# Editing an antibody Fv against a polyketide cyclase

The target was a polyketide cyclase from Actinomycetota: MARYVGKVTSRKSIEEVFAYMADFSNVSEWDPSAVEARSLDDPGGPSHGSRFAVTSEFLGRQVPLTYEITEIDPPRRVLLRAESDAVISVDEMTLRTLPEVGTELTYDADLRLKGARRLLDPLFGIAFRRLCERARERMGEVLG

Starting Fv, with heavy (HC) and light (LC) chains each numbered sequentially: VH: QVQLVQSGAEVKKPGASVKVSCKASGYTLISYRYHWVRQAPGQGLEWIGKILPFVGKTHFNQKFEDRATLTVDRSTSTVYMELSSLRSEDTAVYYCAKKFGNYPLYWGQGTTVTVSS VL: DIQMTQSPSSLSASVGDRVTITCRTSGNIRDGVAWYQQKPGKAPKLLIYNIDKLLDAVPSRFSGSGSGTDYTLTISSLQPEDFATYYCQHDSIRGSTFGGGTKVEIK

Backbone model:
Amino acid sequence: MARYVGKVTSRKSIEEVFAYMADFSNVSEWDPSAVEARSLDDPGGPSHGSRFAVTSEFLGRQVPLTYEITEIDPPRRVLLRAESDAVISVDEMTLRTLPEVGTELTYDADLRLKGARRLLDPLFGIAFRRLCERARERMGEVLG
Amino acid sequence: QVQLVQSGAEVKKPGASVKVSCKASGYTLISYRYHWVRQAPGQGLEWIGKILPFVGKTHFNQKFEDRATLTVDRSTSTVYMELSSLRSEDTAVYYCAKKFGNYPLYWGQGTTVTVSS
Amino acid sequence: DIQMTQSPSSLSASVGDRVTITCRTSGNIRDGVAWYQQKPGKAPKLLIYNIDKLLDAVPSRFSGSGSGTDYTLTISSLQPEDFATYYCQHDSIRGSTFGGGTKVEIK
Repeated sequence: MARYVGKVTSRKSIEEVFAYMADFSNVSEWDPSAVEARSLDDPGGPSHGSRFAVTSEFLGRQVPLTYEITEIDPPRRVLLRAESDAVISVDEMTLRTLPEVGTELTYDADLRLKGARRLLDPLFGIAFRRLCERARERMGEVLG
Repeated sequence: QVQLVQSGAEVKKPGASVKVSCKASGYTLISYRYHWVRQAPGQGLEWIGKILPFVGKTHFNQKFEDRATLTVDRSTSTVYMELSSLRSEDTAVYYCAKKFGNYPLYWGQGTTVTVSS
Repeated sequence: DIQMTQSPSSLSASVGDRVTITCRTSGNIRDGVAWYQQKPGKAPKLLIYNIDKLLDAVPSRFSGSGSGTDYTLTISSLQPEDFATYYCQHDSIRGSTFGGGTKVEIK
């Protein structure tokens, strides 16, 4: 199991940042490891149960996952969960207004290997955290 | 539900420009993708271009790339499409559409632009 | 650039008929197509996205199918309100493309 927590600030409003980030089809613009992302369901906008097909590159392999919004509290919080036979991935974004500045986003990413795959390379956690830090840096550029 | 309300009909002469507006209700204008599509009388739908204001990205149909401009005004929650060097074949109804994911979902009512000499 | 060829360009049908509309792409697409209905003087209305996903308000007589370069919209039992023009559409990173349309007219 590996976890990453990072913060990003933006000059945009909390509503603008939330609407952009809760649409997880945008992940390929702020996460360099995300090769492809698509919305699968609700064309009316991100809501509880909205699903996104995301293909990520991790440790030289393309990893397709279907993320679902399992918790959402606009404009302050969204939680997305994906599960495969190999992994459980949970991404949480929480937002607050910063007076005079704009918006602070906290990106909380959790990745767990399932079953015997837990015996994989002990550098797994380091690689995961490095990918998340690159995503946080790019997110800072996109959110501005 | 988010509505898109477009500006009124325009009559233009060849060589002029037209700027069509598309007002989105709500606070999150720059966080969605907006498409512009036109339809000449008796013809099919023709895609002009798209904008994602949040990152400032635009893409255009090659046919319009040198004549079309997409812009936003955050203060009025409005997306604009400007088409320059108008010709009679630019006579059409122009639509904006707001998109979730990869598909247009919510369309404006359309704006008729007539180019006549 | 992906081109989309829609056929037929028009058809005449009676209420109750089964109607099939075809859209062919110039190259393989993985994401599939969307289908729109347009009535005169109205903006297009999304019926089907991602090949075969119906919106909640769309009647079940509409269905979509296809893969690779061949996609279809089927109306299993045509109703009076279904006389309209139908368009297929594909959206890519570079842009969007519509088929030429199929006008469904009363016989």

Every structure and binding outcome here was predicted by computation, not measured.

## 1. HC F54M

HC F54M, in CDR-H2, was predicted to improve binding greatly, and this design became the incumbent. HC Phe54 had rested against target Lys12, Val17, Tyr20, Val142 and Leu143. Methionine kept only Lys12, Tyr20 and Leu143, while HC Thr28 gained contact with target Glu16. A flexible, unbranched side chain may have fitted this largely hydrophobic patch more comfortably than a rigid ring.

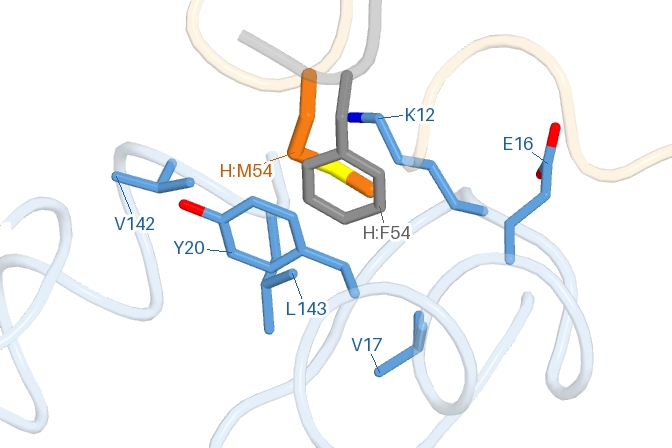
HC F54M, with the old side chain gray, the new one orange, and target residues including Lys12, Tyr20 and Leu143 blue. Here and below, any dashes link polar atoms that lie close in one sampled model; a bond that most other predictions lack is treated as absent in the text.

## 2. HC Y103R and LC Y49N

The design carrying HC Y103R and LC Y49N was far inferior by the score and could not be placed reliably on the target. HC Tyr103 had made no lasting contact, but framework LC Tyr49 had hydrogen-bonded to the backbone of target Asp41 and Asp42 and leaned on Pro43. Losing that ring was a plausible cause, though neither edit was tested alone.

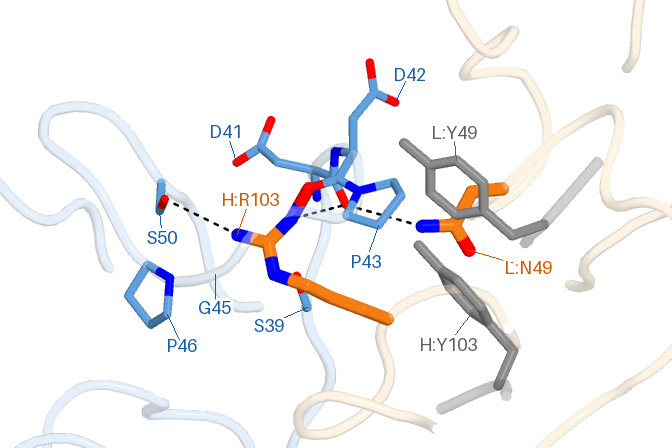
LC Y49N and HC Y103R, with target residues including Asp41, Asp42 and Pro43.

## 3. HC T28F and LC L55Y

Together, HC T28F and LC L55Y were predicted to impair binding severely. HC Thr28 in CDR-H1 had touched target Glu15, Glu16 and Ala19, and phenylalanine held none of them. LC Tyr55 retained leucine's contact with target Pro43, although LC Tyr49 lost its hydrogen bond to target Asp41. The phenyl ring may have been too bulky beside the target helix, but either edit could have contributed.

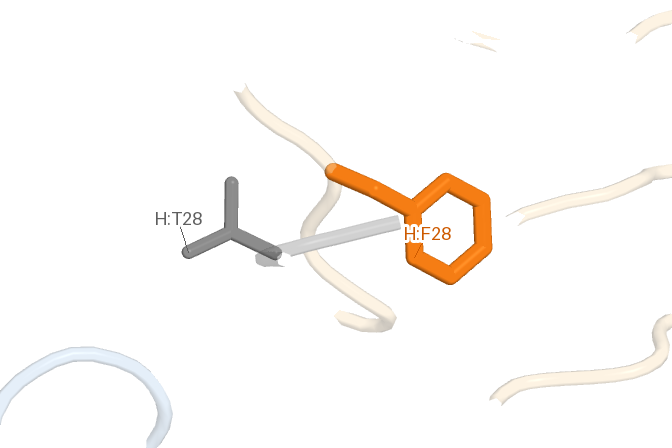
HC T28F, with the old binder overlaid on the new pose and no target residue near enough to draw.

## 4. LC I93S

With LC I93S, the Fv was predicted to bind better, and the edit was carried forward. Neither side chain at this CDR-L3 position engaged the target steadily. Elsewhere, HC Thr28 let go of target Ala19 and LC Tyr49 lost its hydrogen bond to target Asp41, so the contacts did not explain the gain.

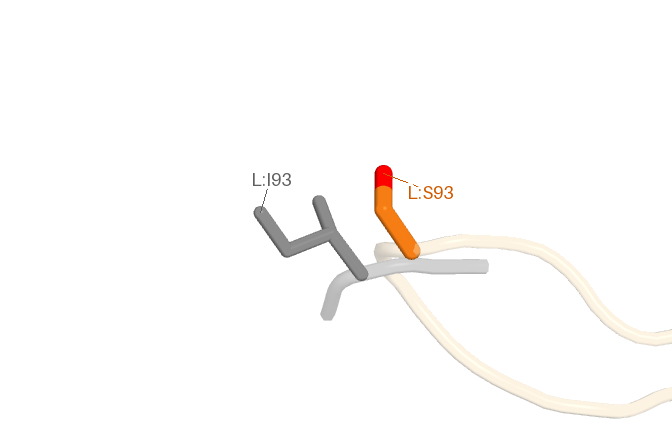
LC I93S, with no target residue close enough to show.

## 5. HC V55T and HC G101T

Pairing HC V55T with HC G101T gave a design predicted to bind much worse. No dependable binding mode emerged. HC Val55 had lain against target Glu29 and Val142, while HC Gly101 had only grazed target Asp23, Ser25 and Ser39. A hydroxyl beside a hydrophobic contact, or a branched residue restricting CDR-H3, could have been responsible.

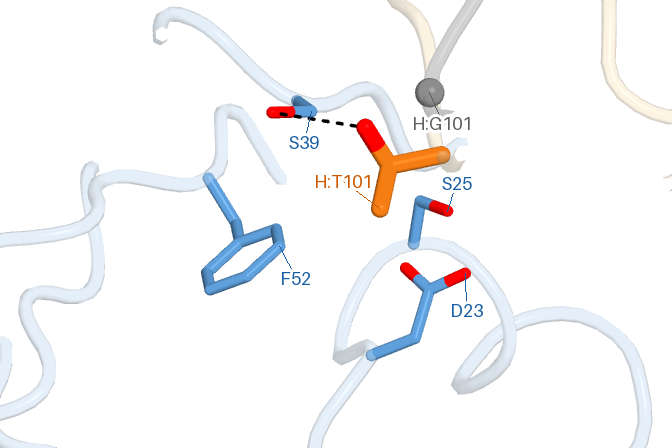
HC G101T beside target Asp23, Ser25, Ser39 and Phe52.

## 6. HC K57I and LC G32N

By the score, HC K57I with LC G32N was far inferior to the incumbent. HC Lys57 had formed a salt bridge with target Glu29, whereas isoleucine merely rested on Glu29 and Val142. LC Asn32 reached target Arg38, but the Fv shifted, pulling HC Thr28 off target Glu15 and Glu16 and HC Ile30 off target Lys12. Losing the charge pair may have loosened the original orientation.

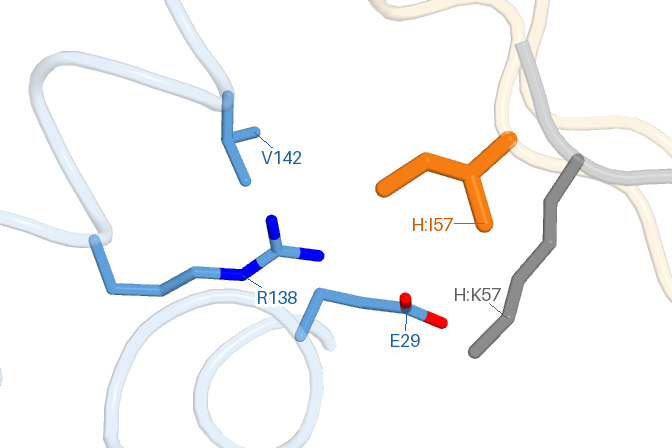
HC K57I with target Glu29, Arg138 and Val142.

## 7. HC F100D

HC F100D was predicted to impair binding sharply. HC Phe100 in CDR-H3 had covered the target loop at Pro43, Gly44 and Gly45. Aspartate only brushed the glycines, and the pose moved. Because that target loop also carries Asp41 and Asp42, the added negative charge was probably unwelcome.

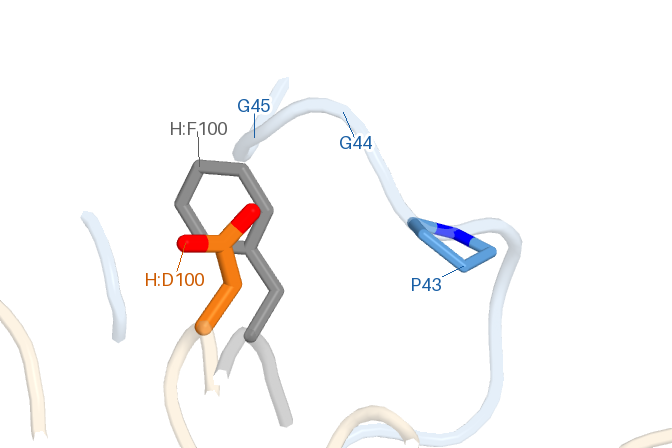
HC F100D next to target Pro43, Gly44 and Gly45.

## 8. HC S31Y and HC F100D

Combining HC S31Y and HC F100D also produced much worse predicted binding, with no credible docked arrangement. HC Ser31 had hydrogen-bonded to the backbone of target Glu16 and nestled against Ala19 and Tyr20, a spot likely too tight for tyrosine. However, HC F100D had already been damaging alone, so the tyrosine's share was uncertain.

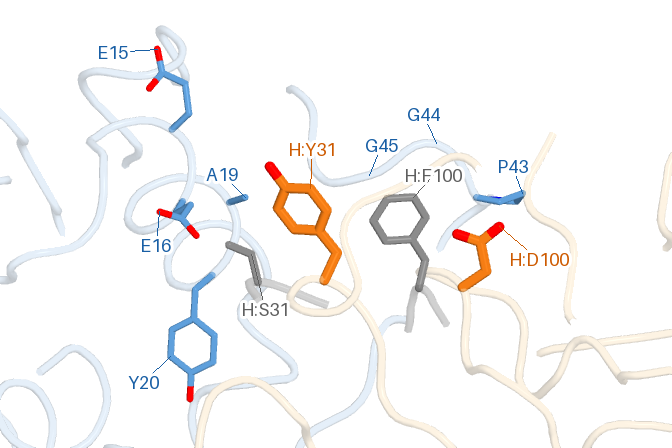
HC S31Y and HC F100D, with target residues including Glu16, Ala19, Tyr20 and Pro43.

## 9. HC M54L

The HC M54L design was greatly inferior by the score. HC Met54 had contacted target Lys12, Tyr20 and Leu143, but with leucine the complex could not be modelled with confidence. The two side chains are similarly sized and both hydrophobic, which suggested that leucine's branched shape was the difficulty.

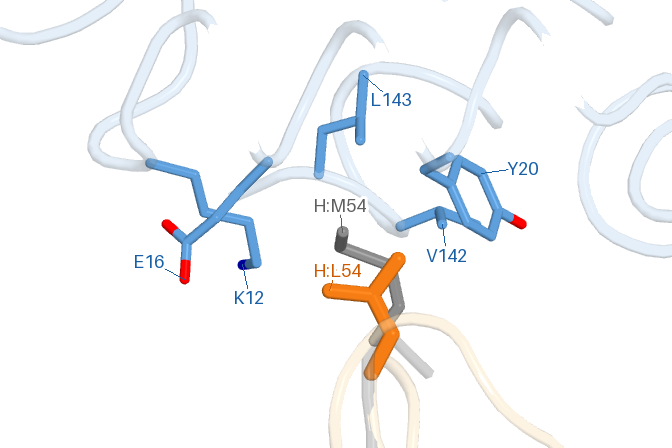
HC M54L among target Lys12, Glu16, Tyr20, Val142 and Leu143.

## 10. HC Y27S and HC F100S

HC Y27S plus HC F100S was predicted to improve binding, and both edits joined the incumbent. HC position 27 only skimmed target Glu16, before and after. HC Ser100 gave up the ring's packing on target Pro43 to Gly45, keeping a faint touch on Gly45, while HC Asn102 gained contact with target Ser39. Neither edit could be credited alone, but the ring was evidently dispensable here, suggesting that aspartate's earlier problem was its charge.

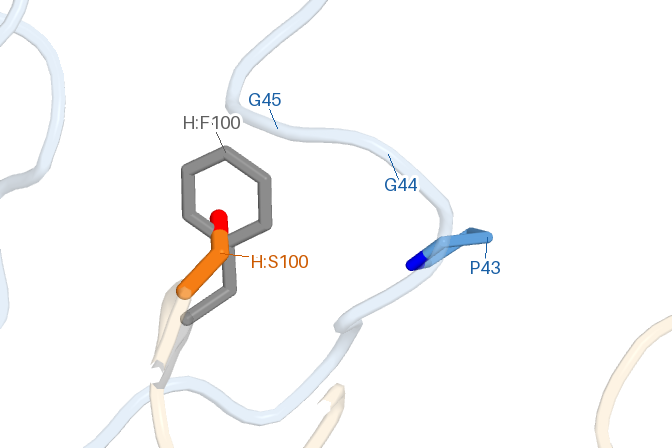
HC F100S with target Pro43, Gly44 and Gly45.

## 11. HC M54L

Made on the updated incumbent, HC M54L was again predicted to impair binding heavily. Methionine's contacts with target Lys12, Tyr20 and Leu143 once more gave way to an uncertain placement. The repeat strengthened the inference that this site was sensitive to shape.

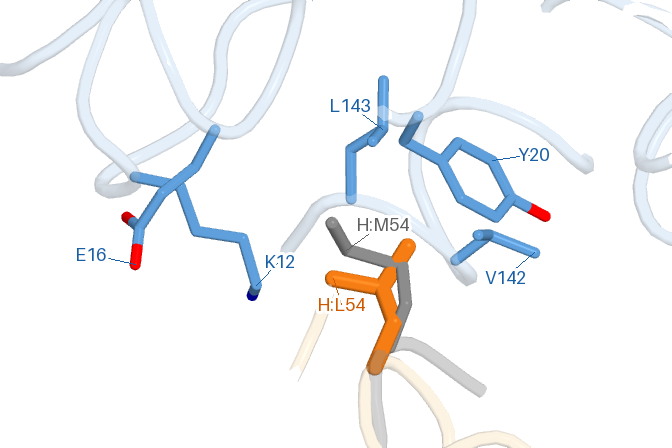
HC M54L, with target residues including Lys12, Tyr20 and Leu143.

## 12. LC R94F

LC R94F left predicted binding essentially unchanged and was not kept. Neither arginine nor phenylalanine at this CDR-L3 position held on to the target, which may explain why so large a chemical change mattered so little. HC Ser100 picked up contact with target Pro43, without evident benefit.

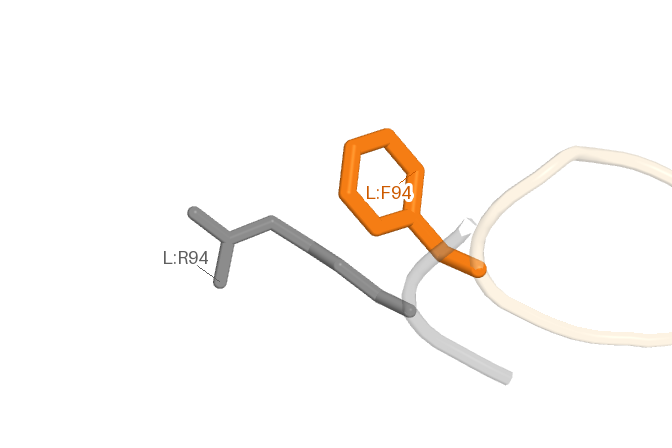
LC R94F, with no target residue within drawing range.

## 13. HC S31L and HC P104L

An Fv with HC S31L and HC P104L was predicted to bind far worse, and its position on the target was unresolved. Leucine lacks the hydroxyl of HC Ser31, which had bonded to the target Glu16 backbone, and may have crowded target Ala19 and Tyr20. HC Pro104 had no stable contact but might have shaped CDR-H3, so the cause remained ambiguous.

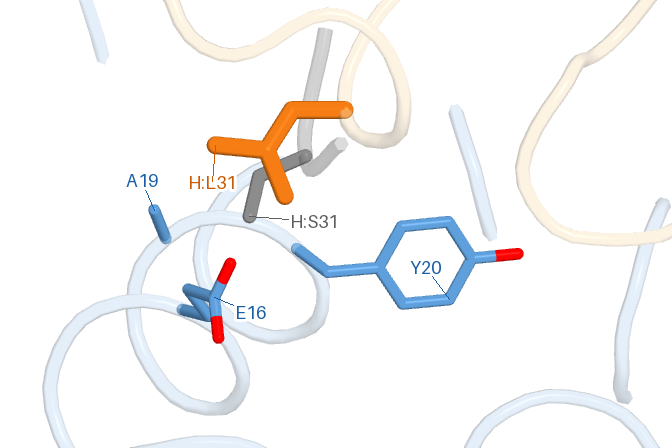
HC S31L against target Glu16, Ala19 and Tyr20.

## 14. HC Y32I

HC Y32I proved far inferior by the score. HC Tyr32 had rested on target Ala19, whereas isoleucine made no consistent contact. HC Leu52 and HC Val55 also left target Glu29 for Tyr20. The ring's reach may have helped seat both CDR-H1 and neighbouring CDR-H2.

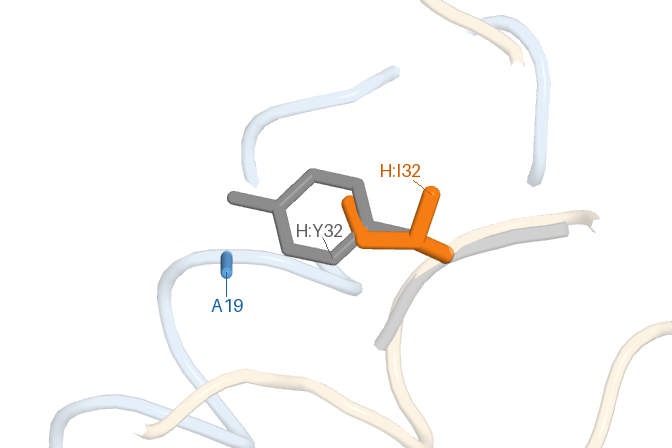
HC Y32I beside target Ala19.

## 15. HC R33K and LC G32N

The design with HC R33K and LC G32N was superior by the score and replaced the incumbent. HC Lys33 preserved arginine's hydrogen bond to target Asn26 and added a salt bridge to Glu29, as HC Lys57 lost its own bridge to that residue. LC Asn32, like the glycine, made no steady contact. The new charge pairing was a plausible explanation, although the edits were not separated.

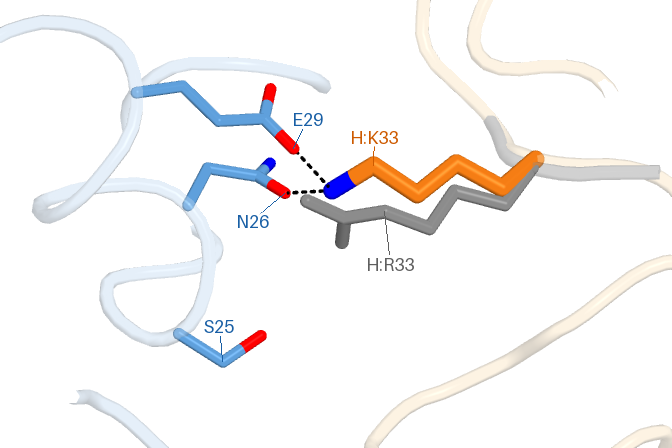
HC R33K with target Ser25, Asn26 and Glu29.

## 16. HC M54Q and LC D56G

Predicted binding was much worse with HC M54Q and LC D56G, so the incumbent stood. HC Gln54 kept target Tyr20 but lost Lys12 and Leu143. The Fv shifted, with HC Thr28 leaving target Glu15 and Glu16. LC Gly56 removed a like-charge pairing with target Asp42, but any benefit was outweighed, perhaps by the polar amide sitting on a hydrophobic patch.

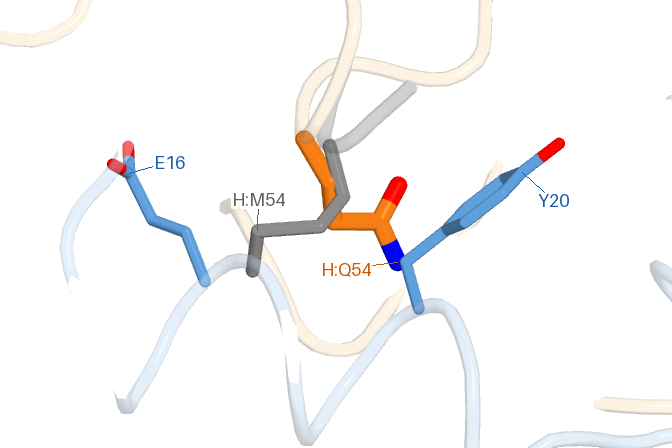
HC M54Q near target Glu16 and Tyr20, with the old binder overlaid on the new pose.

## The resulting design and what the target favored

Design 15 was the best overall, with a confidently modelled interface and far better predicted binding than the start. It carried HC Y27S, R33K, F54M and F100S, plus LC G32N and I93S.

Final sequence: VH: QVQLVQSGAEVKKPGASVKVSCKASGSTLISYKYHWVRQAPGQGLEWIGKILPMVGKTHFNQKFEDRATLTVDRSTSTVYMELSSLRSEDTAVYYCAKKSGNYPLYWGQGTTVTVSS VL: DIQMTQSPSSLSASVGDRVTITCRTSGNIRDNVAWYQQKPGKAPKLLIYNIDKLLDAVPSRFSGSGSGTDYTLTISSLQPEDFATYYCQHDSSRGSTFGGGTKVEIK

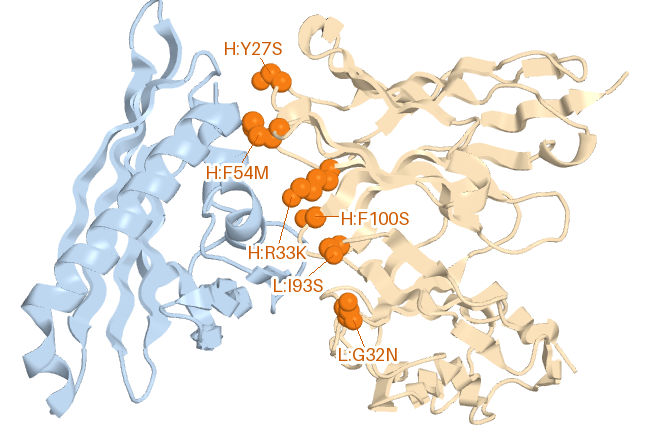
The final complex, with the target pale blue, the binder pale orange and side chains that differ from the start as orange spheres.

The predictions favored a flexible, unbranched hydrophobic residue at HC 54, against target Lys12, Tyr20 and Leu143. Along the target helix from Glu15 to Tyr20, they favored keeping small HC Thr28 and Ser31 and aromatic HC Tyr32, with HC Ile30 and a salt bridge from HC Arg74 also engaging target Glu16. Target Glu29 appeared to prefer a positive partner, ultimately HC Lys33. The target loop around Pro43 was held by LC Tyr49, LC Leu55 and HC Leu105, and accepted a small neutral residue at HC 100.

The edits most clearly disfavored were leucine at HC 54, isoleucine at HC 32 and aspartate at HC 100. On the weaker evidence of paired edits, the predictions also argued against bulk at HC 28 or 31, a polar residue at HC 54, and removing the LC Tyr49 ring.